# Nanobody mutations against a CENP-V/GFA domain-containing protein

Target, a CENP-V/GFA domain-containing protein: MMPEFPMSGGCQCGAVRYSAGGLLDNPHVCHCRMCQKATGNFFAALVGVPRAVLTWTRGTPAVFESSAGIERGFCRDCGTPLFYHRRSGGHVSITIGSFDDPGAIPLVSESSRDLAAPQLGQLGHLPFDASMEEEDPEAAARIAASSRQHPDHDTQGWHAPD

Starting nanobody, numbered sequentially along the chain: QVQLAESGGGLVQAGGSLRLSCAASGRTDSLAVMGWFRQAPGKERDFVAGINLLLGKTYYADSVKGRFTITRDNYKNTLYLQMDSLKPEDTAVYYCKGYFKRGGYISGDGVWGQGTLVTVSS

Predicted starting complex, target first:
Amino acid sequence: MMPEFPMSGGCQCGAVRYSAGGLLDNPHVCHCRMCQKATGNFFAALVGVPRAVLTWTRGTPAVFESSAGIERGFCRDCGTPLFYHRRSGGHVSITIGSFDDPGAIPLVSESSRDLAAPQLGQLGHLPFDASMEEEDPEAAARIAASSRQHPDHDTQGWHAPD
Amino acid sequence: QVQLAESGGGLVQAGGSLRLSCAASGRTDSLAVMGWFRQAPGKERDFVAGINLLLGKTYYADSVKGRFTITRDNYKNTLYLQMDSLKPEDTAVYYCKGYFKRGGYISGDGVWGQGTLVTVSS
């Protein structure tokens, strides 16, 4: 029932990976425009990891200083947004979607709700399109067989298929 | 309700050693993670070393690996930082940081000590 630590994660291509020895009790969504831009999404879903228990187990993120003293980390090779970090702070806010098991991290709050994308109100009320597996199963199989996405667990010596 | 008090700072020659202590008092059973940070003149506070108190696992910044060792005395509720092979670049105020348990997670508020100055002369 309780989460097991450490929790692992990383970028899509596997060039940058981390180990989190604990999580802050603050998994949340931030709706601000900077978080929207940084993730290319309607919001950023983030959880704090104390710097004292965060290890970069493969590679290191590239960094963009998005405002004075604020760093946003991402994979230089594949672009995956990985963190938000106030340089003087004691923790790093990791993108929940970059964990190997993001479903293990329930949300507890939101910030900047008044800036939220209005399209969020449509979620759960839109019609479903047919899945790729339903419309074109051979294309779906080719995509799966040629995926260059790192598996959702730690690896040694992994490289994407040709 | 936890107070942290650093000690052991001082002046030391390059190549020398120093041991910092961080005494924790109060509700110390509420601590989940502890660590050392440092702030050099004109720079922001930066991570040095940490320990997950539940798992016993230790963590180090690349700049101090192999030279610094973090340990904890569970009976005395004291965190130590053994600093060997000191360099002038290690000159900074060193702060102890504690992070609290909250259920299966860690509280984000934490507590800082007051700091202890380490000066490494060339």

All structures and binding changes here are computational predictions, not experimental observations.

## CDR2 beside target Ala52

Trial 1 made Y59L in the starting design, the initial reference, where binder Tyr59 rested against target Ala52 and Val53. The mutation shifted predicted binding strongly in a favorable direction and was carried into the reference. Leu59 touched only Ala52. A compact aliphatic side chain may suit this small nonpolar patch better than a ring, though the contacts alone did not explain so large a gain.

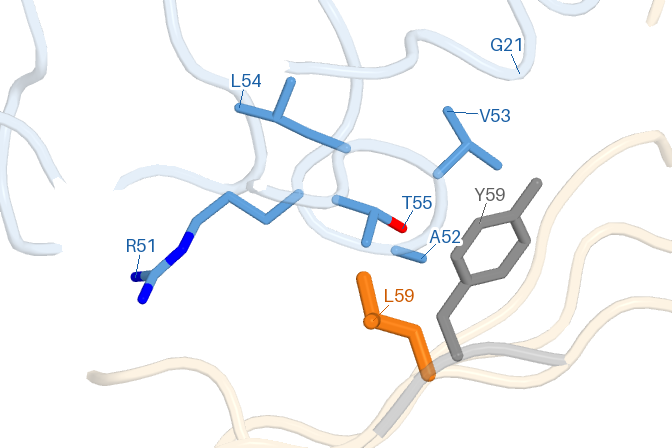
Y59L near target Arg51, Ala52 and Val53, with the old side chain gray, the new one orange and target residues blue. Here and below, any dashes link polar atoms that lie close in one sampled model; the text follows the consensus of the predictions, so the two can differ.

## CDR3 along the target loops

Trial 2 introduced S107L, replacing a binder serine that grazed target Leu24 and Asp25. The variant's predicted affinity decreased sharply. Leu107 lay against target Gly22, Leu24 and Pro50 and formed backbone hydrogen bonds with Leu23 and Asp25, the role Ile106 had played. Meanwhile, binder Asp46 lost its salt bridge to target Arg51, and binder Phe47 and Asn52 lost contacts too. A second hydrophobic residue probably competed for the same patch and pulled the nanobody out of position.

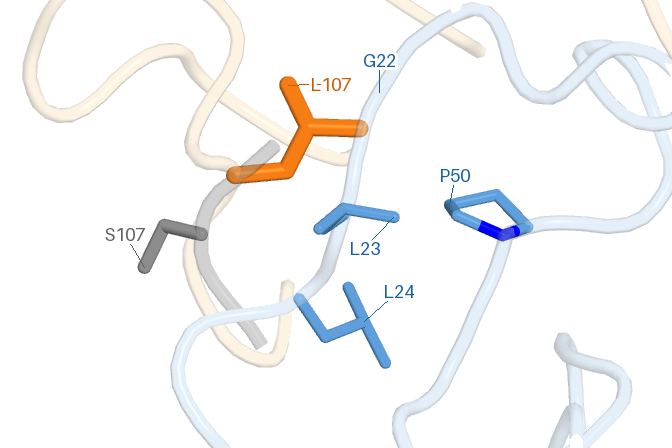
S107L with target Gly22, Leu23, Leu24 and Pro50, the old binder superimposed on the new pose.

Trial 3 tested I106L. Binder Ile106 sat against target Gly22, Leu24 and Pro50, its backbone hydrogen-bonded to Leu23 and Asp25. The model expected binding to rise, and the mutation joined the reference. Leu106 kept all these interactions and also packed against Leu23. Moving the branch one carbon away from the backbone probably let the same hydrophobic volume fit more comfortably.

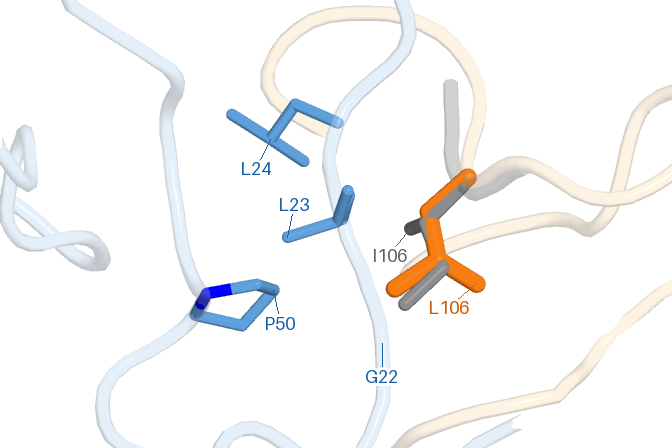
I106L among target Gly22, Leu23, Leu24 and Pro50.

In trial 4, Y99L replaced a binder tyrosine that contacted target Leu24 and Pro50 and hydrogen-bonded to the Gly90 backbone. Placed in the reference, it shifted modelled binding very unfavorably. Leu99 reached only Pro50. Binder Glu44 and Asp46 found new contacts around target Ser88, but the Asp46 salt bridge to Arg51 and packing by binder Val33 and Phe37 disappeared. Tyrosine's reach and hydroxyl likely tie two target loops together in a way leucine cannot.

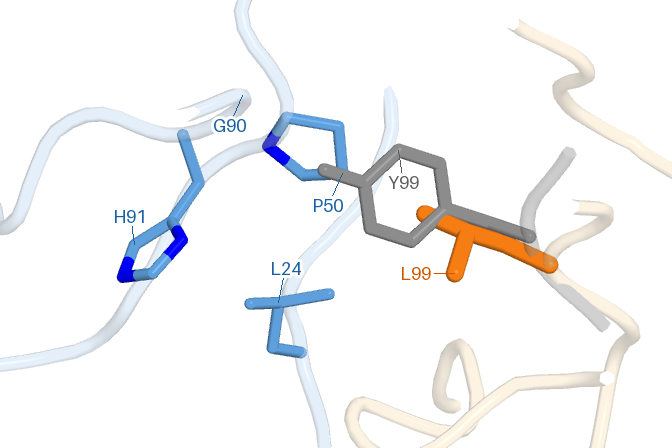
Y99L with target Leu24, Pro50, Gly90 and His91.

Trial 5 made G108D, where the binder glycine's backbone hydrogen-bonded to target Asp25. Predicted affinity was maintained, and the reference kept glycine. Asp108 preserved that bond and touched target Asn26, but brought its negative charge close to Asp25. The added contact and the repulsion may have cancelled out.

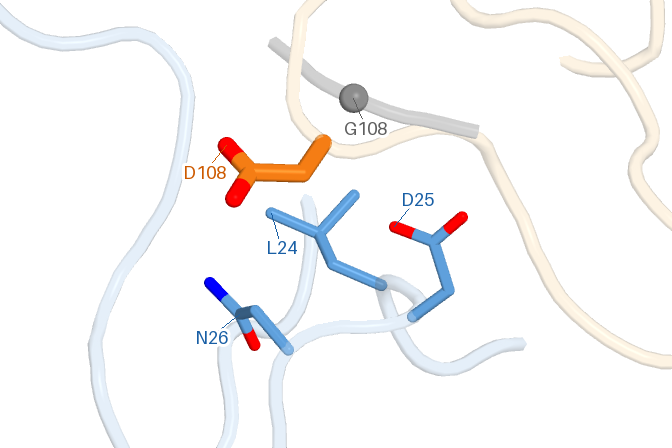
G108D beside target Leu24, Asp25 and Asn26.

## CDR1 and the CDR3 residues around target Asp25

Trial 6 tested M34F in CDR1, where binder Met34 had only marginal contact with target Ala52. The model expected binding to hold, so methionine stayed. Phe34 was equally peripheral, although binder Leu55 gained contact with target Gly21. This side chain usually points into the nanobody core, which could explain the indifference.

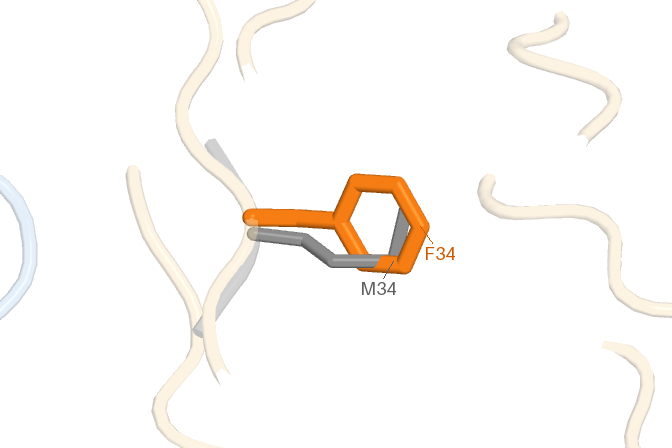
M34F, with no target residue near enough to be drawn.

Trial 7 made S107E, at a binder serine that now just brushed target Asp25. The mutation shifted predicted binding favorably and entered the reference. Glu107 also only brushed Asp25, and binder Leu59 lost packing against target Ala52 and Val53, the latter a contact that came and went between models. Nothing in these contacts accounted for the improvement.

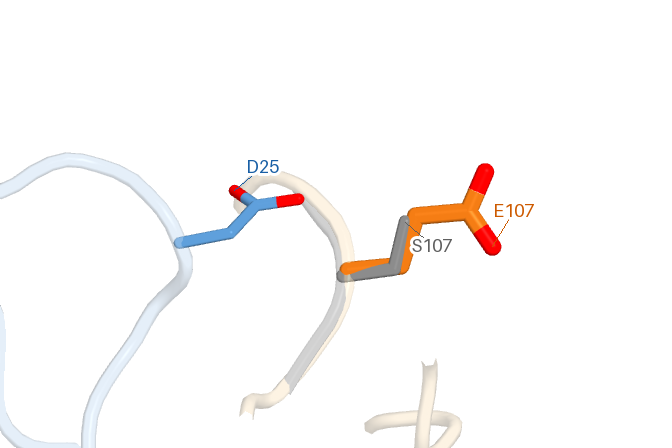
S107E near target Asp25.

Trial 8 introduced R102K, replacing a binder arginine that formed a salt bridge with target Asp25. The variant's computed affinity was essentially unchanged, and arginine was retained. Lys102 hardly reached Asp25, suggesting that the direct bridge was dispensable, at least while a flexible, positive side chain remained nearby.

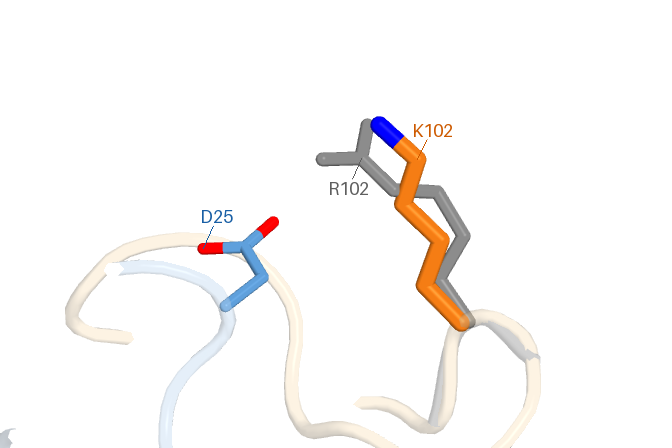
R102K near target Asp25.

In trial 9, G35N added a side chain where binder Gly35 made faint contact with target Ala52. The model expected binding to fall steeply. Asn35 merely grazed target Gly90. Binder Leu59 gained contact with target Arg51, but binder Val33, Phe37 and Glu44 lost their packing against target Val53, Arg51 and Arg87, respectively. The amide was probably too large or too polar for this spot and disturbed its neighbors.

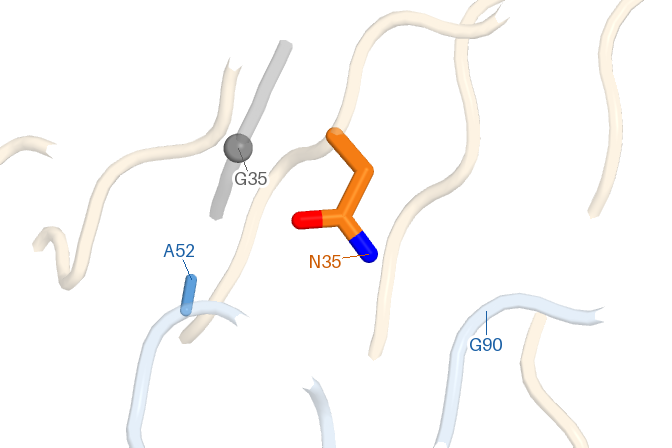
G35N with target Ala52 and Gly90.

Trial 10 reversed a charge with E107K, where binder Glu107 lay at the fringe of target Asp25. The mutation left predicted binding about where it was, and glutamate stayed. Lys107 likewise made little contact. Since opposite charges performed alike, the earlier gain was unlikely to depend on the sign of the charge. A long, polar side chain may simply stay clear of the hydrophobic patch that attracted Leu107.

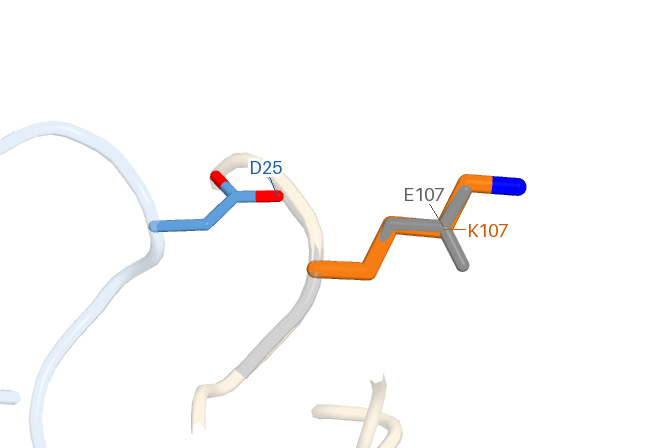
E107K near target Asp25.

Trial 11 made G35A at the binder glycine that skimmed target Ala52. Modelled affinity was maintained, so the reference was unchanged. Ala35 also only skimmed Ala52, while binder Leu59 picked up contact with that residue and binder Asp109 with target His91. There appeared to be room for a methyl group here, though not for asparagine.

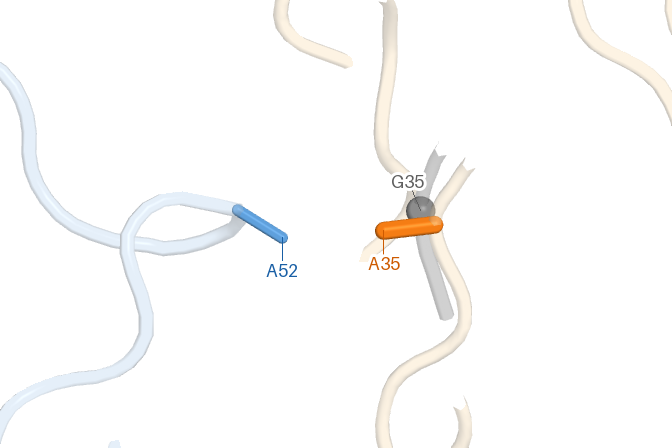
G35A next to target Ala52.

## CDR3 between target His91 and Pro50

Trial 12 tested D109I, removing a binder aspartate that hydrogen-bonded to target His91. The model expected a large fall in binding. Ile109 found no stable contact, and binder Arg45 lost its hydrogen bond to the target Ser88 backbone, although binder Leu59 regained Ala52. Isoleucine cannot replace a carboxylate as a hydrogen-bonding partner, and the grip on this target loop probably loosened as a result.

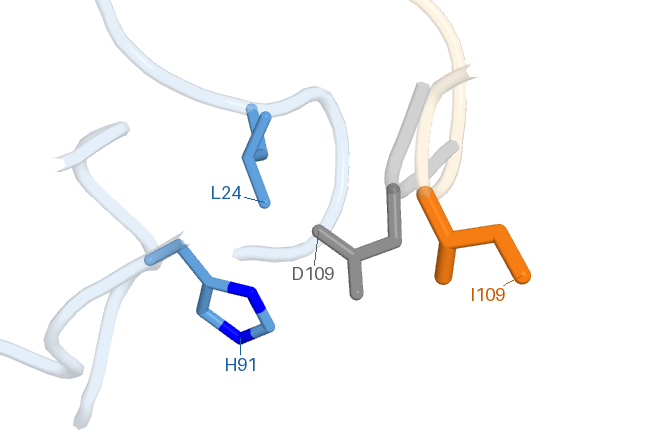
D109I with target Leu24 and His91.

Trial 13 introduced R102Y at the binder arginine paired with target Asp25. Placed in the reference, it shifted predicted binding strongly for the worse. Tyr102 had no consistent contact with the target, and binder Arg45 again lost its bond to target Ser88. Because lysine had been tolerated without a salt bridge, the likelier cause was the loss of positive charge or the arrival of a rigid ring.

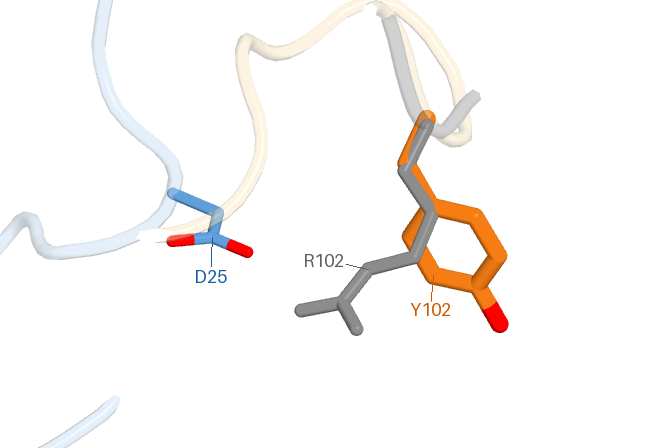
R102Y near target Asp25.

In trial 14, L106F enlarged the binder leucine that nestled against target Gly22, Leu23, Leu24 and Pro50 and made backbone hydrogen bonds to Leu23 and Asp25. The variant's predicted affinity decreased. Phe106 kept all these contacts, and binder Leu59 and Tyr99 gained some. However, binder Val33 and Glu44 lost packing, and the bridge from binder Asp46 to target Arg51 broke. The ring seemed to fit locally only by displacing the rest of the nanobody.

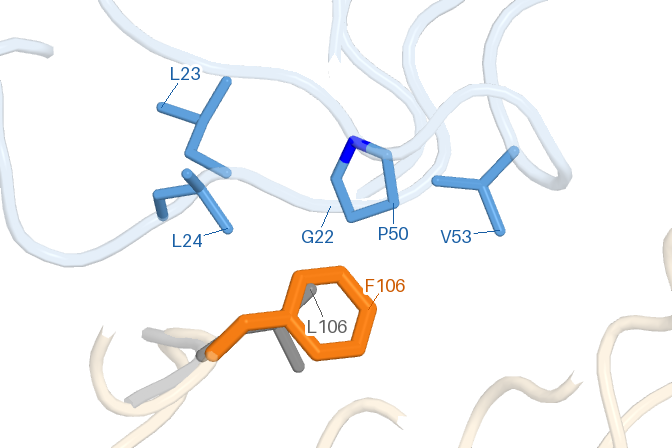
L106F among target Gly22, Leu23, Leu24, Pro50 and Val53.

## The base of CDR2

Trial 15 made G50E, where binder Gly50 lightly touched target Ala52. The model expected binding to fall. Glu50 packed against Ala52 and hydrogen-bonded to the backbone of target Arg51 and Ala52, while binder Lys57 and Leu59 reached target Thr55 and Arg51. Yet binder Val33, Phe37 and Glu44 lost packing, as they had with G35N. Making room for glutamate probably cost more than the new bonds returned.

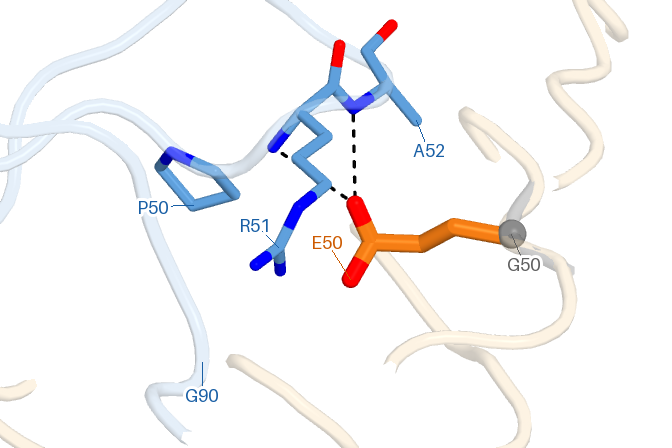
G50E with target Pro50, Arg51, Ala52 and Gly90, the old binder overlaid on the new pose.

## What this target wants from a binder

The best design carried Y59L+I106L+S107E. It had a confidently modelled interface and was predicted to bind far better than the starting nanobody.

Final sequence: QVQLAESGGGLVQAGGSLRLSCAASGRTDSLAVMGWFRQAPGKERDFVAGINLLLGKTLYADSVKGRFTITRDNYKNTLYLQMDSLKPEDTAVYYCKGYFKRGGYLEGDGVWGQGTLVTVSS

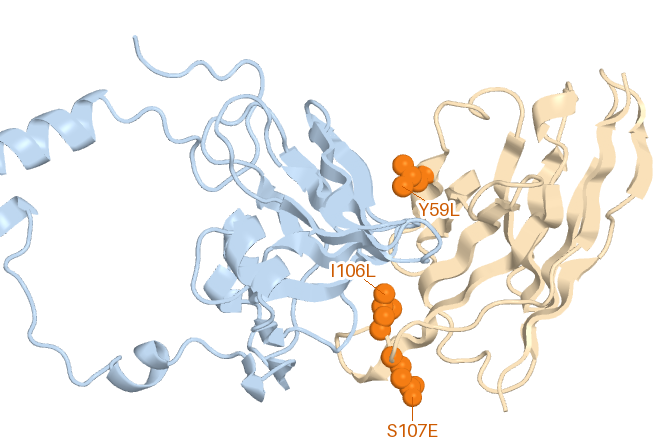
The final complex, with the target pale blue, the binder pale orange and the side chains that differ from the start as orange spheres.

The predictions favored a medium-sized aliphatic residue at binder position 106, against target Gly22 to Leu24 and Pro50, with leucine ahead of isoleucine and phenylalanine. They also favored keeping binder Tyr99 to span target Leu24, Pro50 and Gly90, and binder Asp109 to hydrogen-bond with target His91. Near target Asp25, binder position 102 did best with a flexible positive residue, and position 107 with a long polar one of either charge. Leucine was preferred to tyrosine at 59, for reasons that remained unclear, while 34 and 108 each tolerated the one substitution tried.

The model disfavored leucine at binder positions 99 and 107, isoleucine at 109 and tyrosine at 102. It also favored keeping 35 and 50 small: glycine or alanine at the former, glycine at the latter. New local contacts repeatedly failed to pay off when others were lost, so the predictions favor preserving binder Val33 against target Val53, binder Phe37 and Asp46 against target Arg51, and binder Glu44 and Arg45 against target Arg87 and Ser88.